The target is an anti-sigma factor antagonist from Nitrospira, possibly a single domain of the protein. The site spans its N-terminal strand, nearby loops and an adjacent helix. The binder is a nanobody of 119 residues.

Target sequence: MLTVEASPDGTTLTFKPVGRFDGKIYQEFQDAYQRSAEPTSHYMVDFGRIDYIDSSGLGMLLKLRERAGGSKTRVHLANCSSEIKKILRIANFHSLFTVA

Starting nanobody: QVQLVESGGGLVQAGGSLRLSCAASGSIRNIDRMGWYRQAPGKQRELVAAIDSDGSIKYADSVKGRFTISRDNAKNTVYLQMNSLKPGDTAVYYCNLILRYTSYEEKYWGQGTQVTVSS

Backbone model:
């Protein structure tokens, strides 16, 4: 399950997945940020309701980073559990994304 | 992209009435819910009223019997008729739109319209 929320001024797009962040939601995740011709200024992925991420999920985050122009300051990974943070750190994602 | 524009806010005396409108524009498909939320200074945003695609309506207990939500599907517009207004209804009122696809949903918010109820 994926909820995507646009900010009122259109500058931020927030992804709010639930349960598993893996390849089963790949197409929906990609479709959501590709609906506009131009990327938004900021992207946020809210991990507050995520209890699982695998290599497909990590790849989905890398694709979002490419959409944002390769900047760690434009893609925020928010509300990560300690387990999700460990996975992200092992993958060296703290150098590629803003992690909270 | 979808944009929501609220209108109809303003200053009104207690006991008075206001009608809010929210027009949705852009690539609008698969509307699941349209509704109104409000946020008073220093408080969390709270649901006021919502109407789902099946016609189901929900109101906050504090507004039942005083507020009426309605929708014009042809215009992609939702209305909030606010009667018997109280100072406690003072807040910024935000329109909310939810679009539903098979396995995901999109949420949109307006920038808000101020409602001020004087005693």

Numbering runs sequentially along each chain rather than by an antibody scheme. All structures and outcomes here come from calculation, and no affinity has been measured.

In the starting model, the nanobody's CDR3 lies along the target strand, forming backbone hydrogen bonds with target Leu2, Val4 and Ala6, and also reaches the helix at Glu28, Ala32 and Arg35. Each step makes substitutions in the reference, the best design so far, which is initially the starting nanobody.

## Step 1: Positions 103, 104 and 108

What does S103M+Y104V+Y108W do to the interface? It is predicted to weaken binding. In the reference, binder Ser103 hydrogen-bonds to target Glu28, Tyr104 nestles between strand and helix, and Tyr108 rests on target Ala6. The variant has no reliable placement, and the loss cannot be assigned to any one substitution.

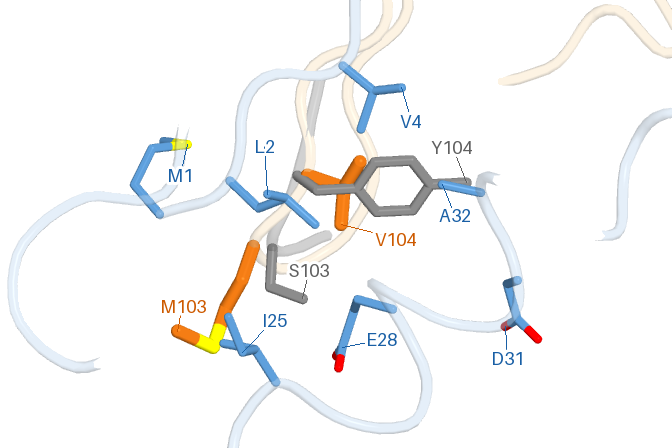
Y104V and S103M near target Leu2, Val4, Glu28 and Ala32, with old side chains gray, new ones orange and target residues blue. Dashes in these pictures mark polar contacts in a single prediction; the text follows the consensus of the predictions, so the two can differ.

## Step 2: Positions 100, 101 and 108

How does R100L+Y101R+Y108P compare? It ranks lower. Binder Arg100 only grazes target Met1, while Tyr101 hydrogen-bonds to target Arg35. Arginine at 101 might repel Arg35, and proline might distort the backbone near Ala6, but the variant's position is too uncertain to tell.

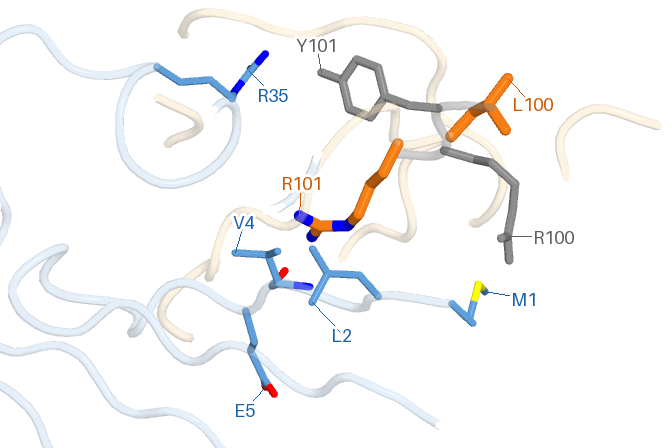
R100L and Y101R, overlaid on the reference pose, with target Met1 and Arg35.

## Step 3: Glycine at 105

What happens when E105G removes a side chain? Predicted affinity is lower, and no dependable complex emerges. Binder Glu105 pairs its backbone with target Leu2 and Val4, and also touches and hydrogen-bonds to Thr3. Glycine has no side chain to offer Thr3, and its flexibility may loosen the pairing.

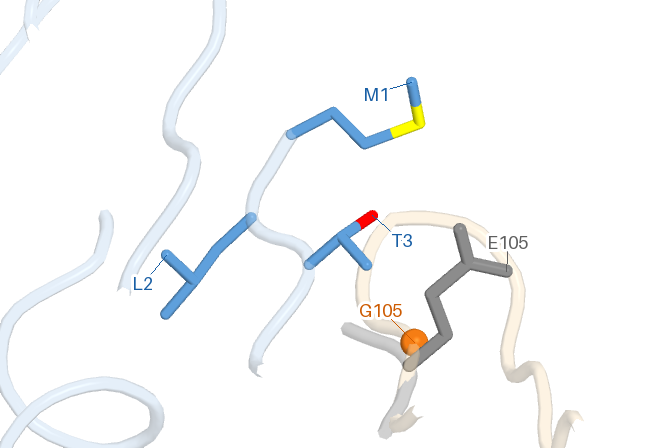
E105G beside target Met1, Leu2 and Thr3.

## Step 4: Leucine at 103

What about S103L alone? The calculation disfavors it and cannot settle on a binding mode. Leucine lacks the hydroxyl that binder Ser103 can offer target Glu28, and it may be too bulky for this spot.

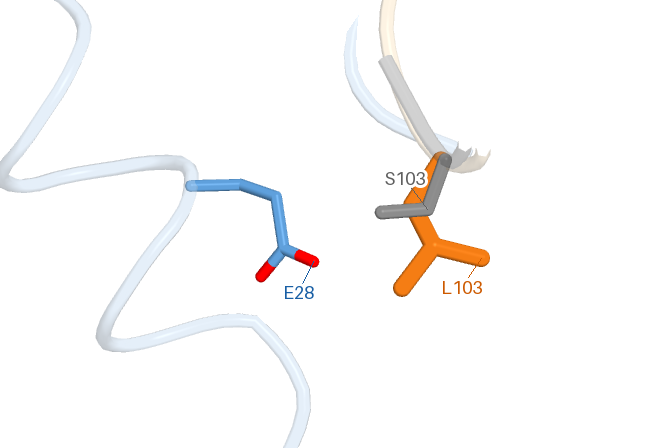
S103L beside target Glu28.

## Step 5: Proline at 105

How does the strand pairing take E105P? The substitution is computed to be unfavorable, with no trustworthy pose. Proline has no backbone NH to donate, so it probably interrupts the hydrogen bonding between binder position 105 and target Leu2 and Val4.

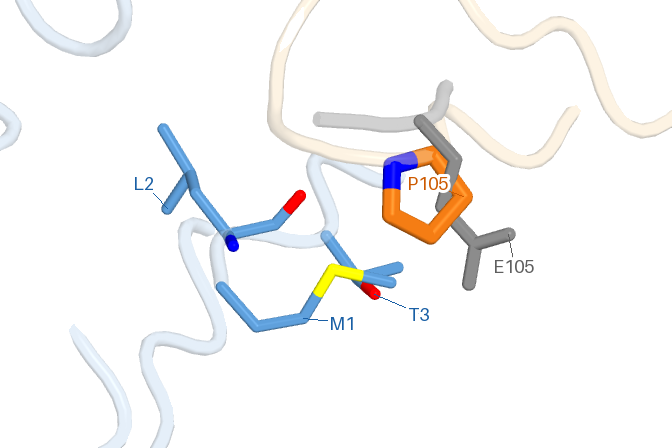
E105P, overlaid on the reference pose, with target Leu2 and Thr3.

## Step 6: Leucine at 105

Does E105L, which keeps an ordinary backbone, suit this position? It ranks lower, and its placement is unresolved. Leucine could in principle pair with the target strand, so the trouble may be a branched, nonpolar side chain next to the hydroxyl of target Thr3.

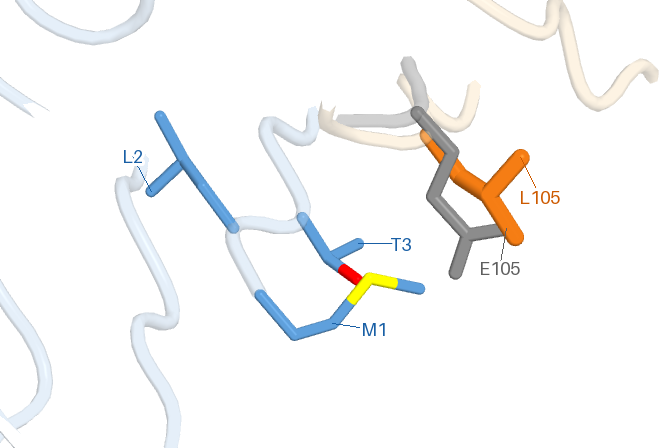
E105L, overlaid on the reference pose, with target Leu2 and Thr3.

## Step 7: Asparagine at 104

What is the effect of Y104N? It is predicted to weaken binding. Binder Tyr104 bridges target Leu2 and Val4 on the strand and Glu28 and Ala32 on the helix. The variant does not dock convincingly, plausibly because a small polar side chain cannot fill that space.

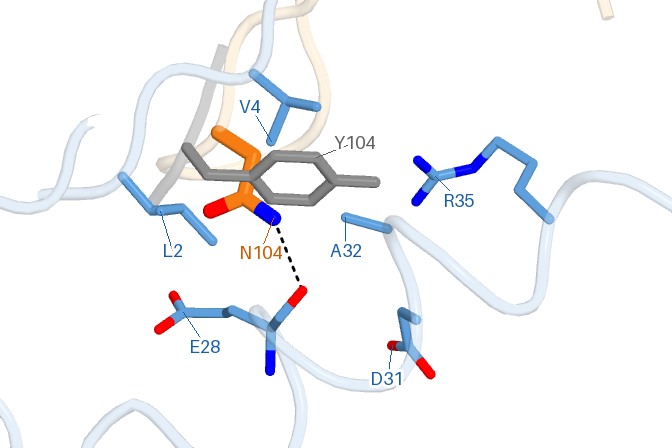
Y104N among target Leu2, Val4, Glu28 and Ala32.

## Step 8: Positions 27, 104 and 105

How does S27V+Y104N+E105H fare? The calculation disfavors it and leaves its pose uncertain. Binder Ser27, in CDR1, only brushes target Arg35, whereas Tyr104 and Glu105 are central. Since Y104N is unfavorable alone, little can be learned about the other two substitutions.

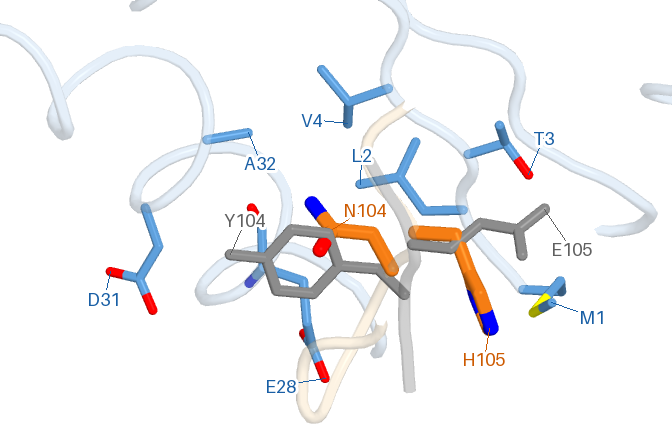
Y104N and E105H, overlaid on the reference pose, with target Leu2, Thr3, Val4 and Glu28.

## Step 9: Positions 100, 101 and 103

What follows from R100F+Y101G+S103Q? Predicted affinity is lower. The substitutions replace both binder residues that hydrogen-bond to the helix, Tyr101 at target Arg35 and Ser103 at Glu28, along with the marginal Arg100. Without a credible model, their separate effects remain unknown.

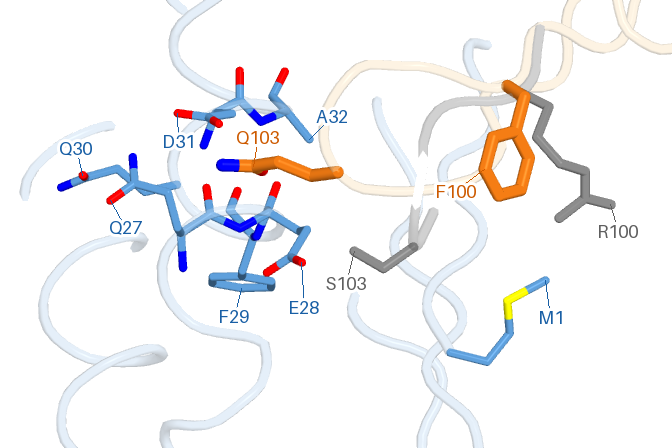
S103Q and R100F, overlaid on the reference pose, with target Met1, Glu28 and Asp31.

## Step 10: Positions 104, 105 and 108

Where does Y104M+E105S+Y108F stand? It ranks below the reference, with no well-defined complex. Phenylalanine keeps the ring that meets target Ala6, so losing the ring at binder 104 or shortening the side chain beside target Thr3 seems the likelier cause, though neither is isolated here.

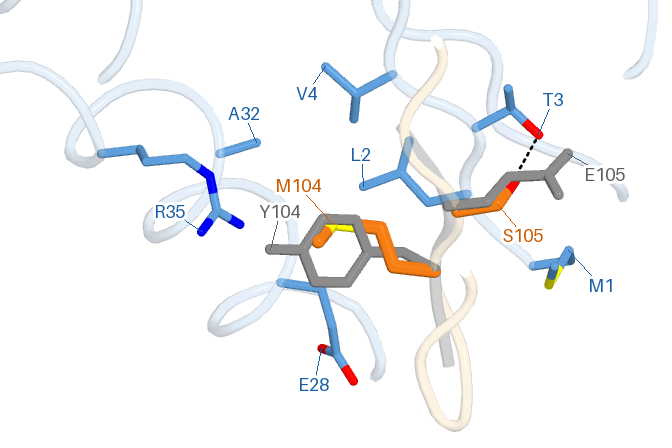
Y104M and E105S with target Leu2, Thr3, Val4 and Ala32.

## Step 11: Methionine at 106

What happens when E106M replaces a salt-bridging residue? Predicted affinity is much higher, and this variant becomes the reference. Binder Glu106 pairs with target Arg35, whereas Met106 lies against Val4, Ala6 and Leu13, and Tyr104 gives up its Val4 contact. Covering this hydrophobic patch with a flexible nonpolar side chain appears to be worth far more than the salt bridge.

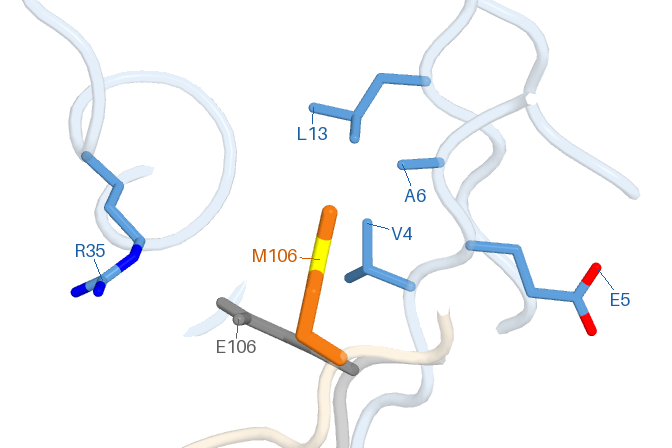
E106M with target Val4, Ala6, Leu13 and Arg35.

## Step 12: Aspartate at 108

How does the new reference respond to Y108D? The substitution is computed to be strongly unfavorable, and the pose becomes unreliable. Binder Tyr108 covers target Ala6. Aspartate probably leaves that surface bare while bringing a charge close to the hydrophobic patch.

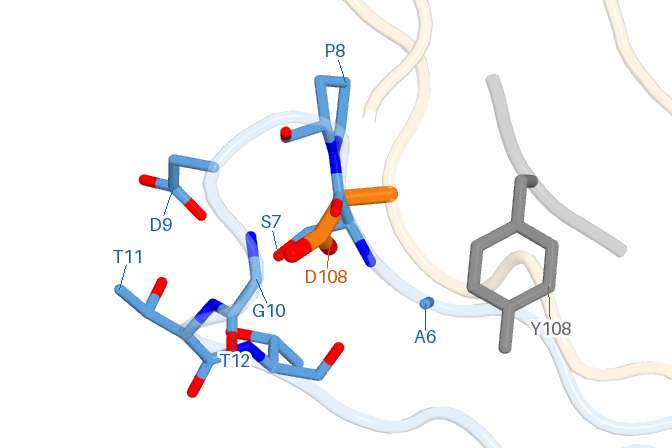
Y108D, overlaid on the reference pose, with target Ala6, Pro8 and Asp9.

## Step 13: Arginine at 105

What does reversing a charge with E105R do? It is predicted to strengthen binding and is carried forward. Binder Arg105 keeps the backbone bonds to target Leu2 and Val4 and a hydrogen bond to Thr3, while its close side-chain contact shifts from Thr3 to Met1. Binder Tyr104 also gains contact with target Arg35. The longer reach may help, as may removing a negative charge from a strand that carries target Glu5.

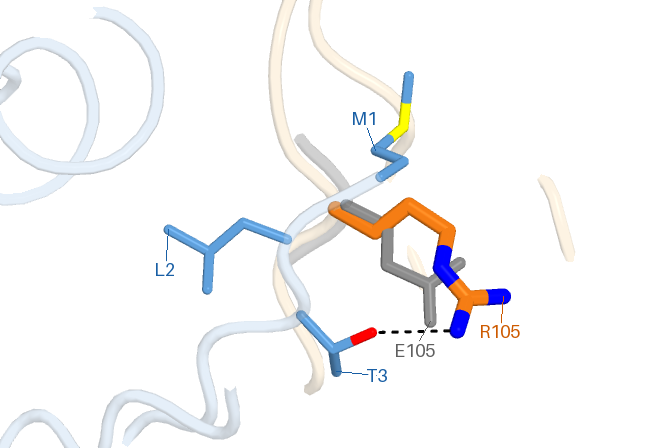
E105R beside target Met1, Leu2 and Thr3.

## Step 14: Positions 32, 103 and 107

How does D32E+S103G+K107V compare? The calculation favors it, and all three substitutions enter the reference. Binder position 32, in CDR1, has no consistent target contact before or after. Ser103, which by now touches target Glu28 and hydrogen-bonds to Asp31, gives way to a glycine that forms a backbone bond with Leu2. Val107 keeps the lysine's backbone bonds to target Val4 and Ala6 and its Glu5 contact, but loses Thr3.

Nearby, binder Tyr104 trades target Arg35 for contact with Glu28 and a hydrogen bond to Asp31. Binder Arg105 leaves Met1 and rests against Thr3 without hydrogen-bonding to it. Extended backbone pairing and valine's preference for strands could both contribute, but neither is tested alone.

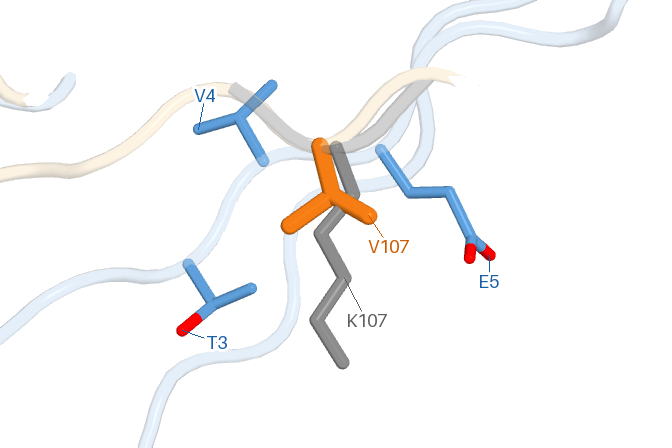
K107V beside target Thr3, Val4 and Glu5.

## Step 15: Tryptophan at 105

What does R105W bring? Predicted affinity is lower. Binder Trp105 keeps the backbone bonds to target Leu2 and Val4 but loses arginine's contact with Thr3. The rigid ring seems to fit along this face of the strand less well than a flexible chain.

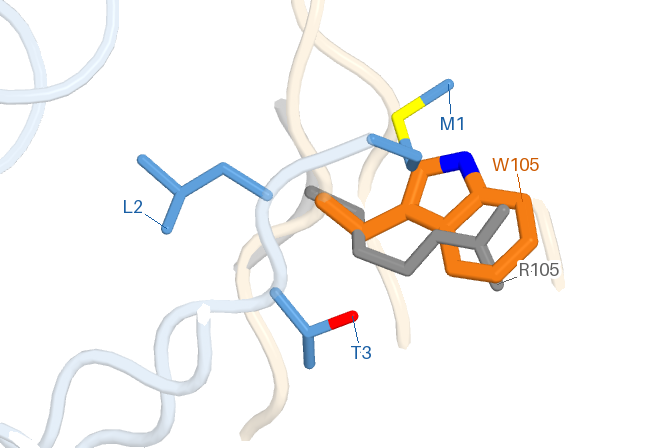
R105W beside target Met1, Leu2 and Thr3.

## Step 16: Tryptophan at 106

How does the hydrophobic patch receive M106W? The substitution is computed to be unfavorable. Binder Met106 now mainly touches target Val4, while Trp106 also reaches Leu13, Ala32, Arg35 and Ser36. However, binder Gly103 loses its backbone bond to target Leu2, which suggests that the bulky ring gains its contacts by pushing the loop out of place.

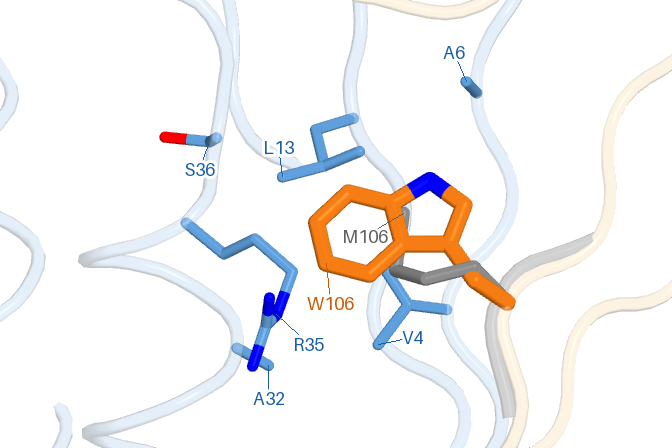
M106W among target Val4, Leu13, Ala32, Arg35 and Ser36.

## Step 17: Glutamine at 105

What changes when R105Q removes the positive charge? It ranks about level with the reference, so arginine stays. Binder Gln105 keeps the backbone pairing and the contact with target Thr3, and adds a hydrogen bond to that residue. A long, polar side chain therefore seems to matter more here than a positive charge.

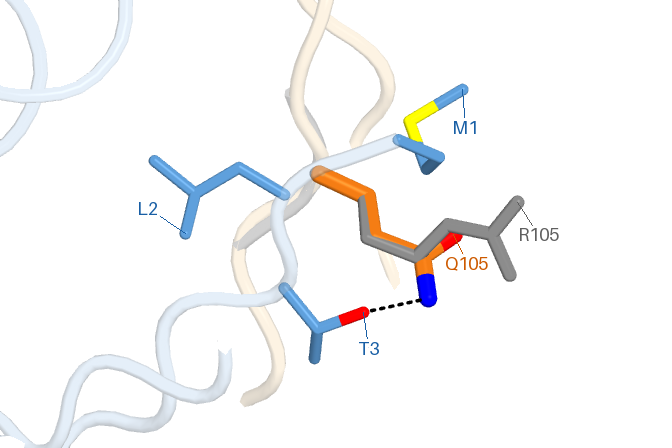
R105Q beside target Met1, Leu2 and Thr3.

## Step 18: Positions 100, 103 and 107

What do the three aromatic rings of R100W+G103W+V107Y do? They are predicted to weaken binding greatly, and no stable pose is found. In the reference, binder Arg100 touches target Met1, while Gly103 and Val107 pair with the strand. Crowding at 103 would fit the earlier leucine result, but any of the three could contribute.

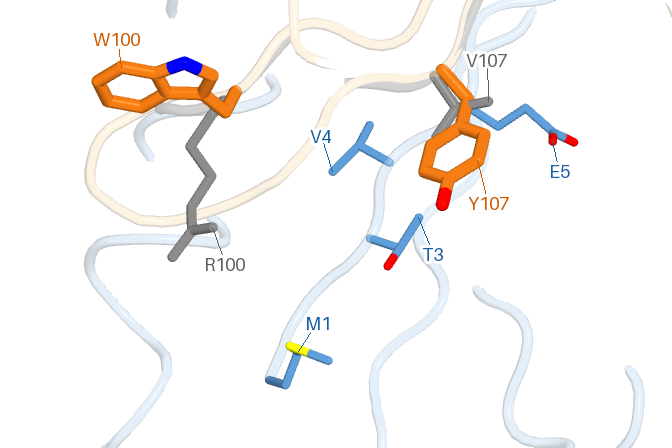
V107Y and R100W with target Met1, Thr3, Val4 and Glu5.

## What the target wants

The best design is the reference from step 14, carrying D32E+S103G+E105R+E106M+K107V. It ranks far above the start, and its interface is modelled with confidence.

Final nanobody: QVQLVESGGGLVQAGGSLRLSCAASGSIRNIERMGWYRQAPGKQRELVAAIDSDGSIKYADSVKGRFTISRDNAKNTVYLQMNSLKPGDTAVYYCNLILRYTGYRMVYWGQGTQVTVSS

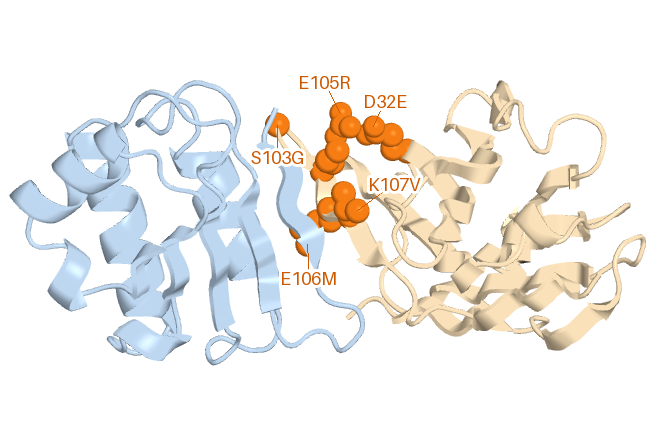
The final complex, with the target pale blue, the binder pale orange and side chains that differ from the start as orange spheres.

The predictions favor a CDR3 that runs alongside the target's first strand, with binder positions 103, 105 and 107 forming backbone bonds to target Leu2, Val4 and Ala6. Glycine at 103 and valine at 107 suit this arrangement, although they were favored only as part of a combination. Position 105 does best with a long, flexible polar side chain beside target Thr3, such as arginine or glutamine.

The largest predicted gain from one substitution comes from methionine at 106, facing the hydrophobic patch around target Val4. The calculations also favor keeping Tyr104, which links target Leu2 to the helix, and Tyr108 over target Ala6. At the margins, binder Arg100 meets target Met1 and Tyr101 meets Arg35, while framework Trp109 and Gln111, never varied here, contact target Glu5 and Pro8.

The predictions argue against bulk at 103, a small polar residue at 104, glycine, proline, leucine or tryptophan at 105, glutamate or an oversized ring at 106, and aspartate at 108.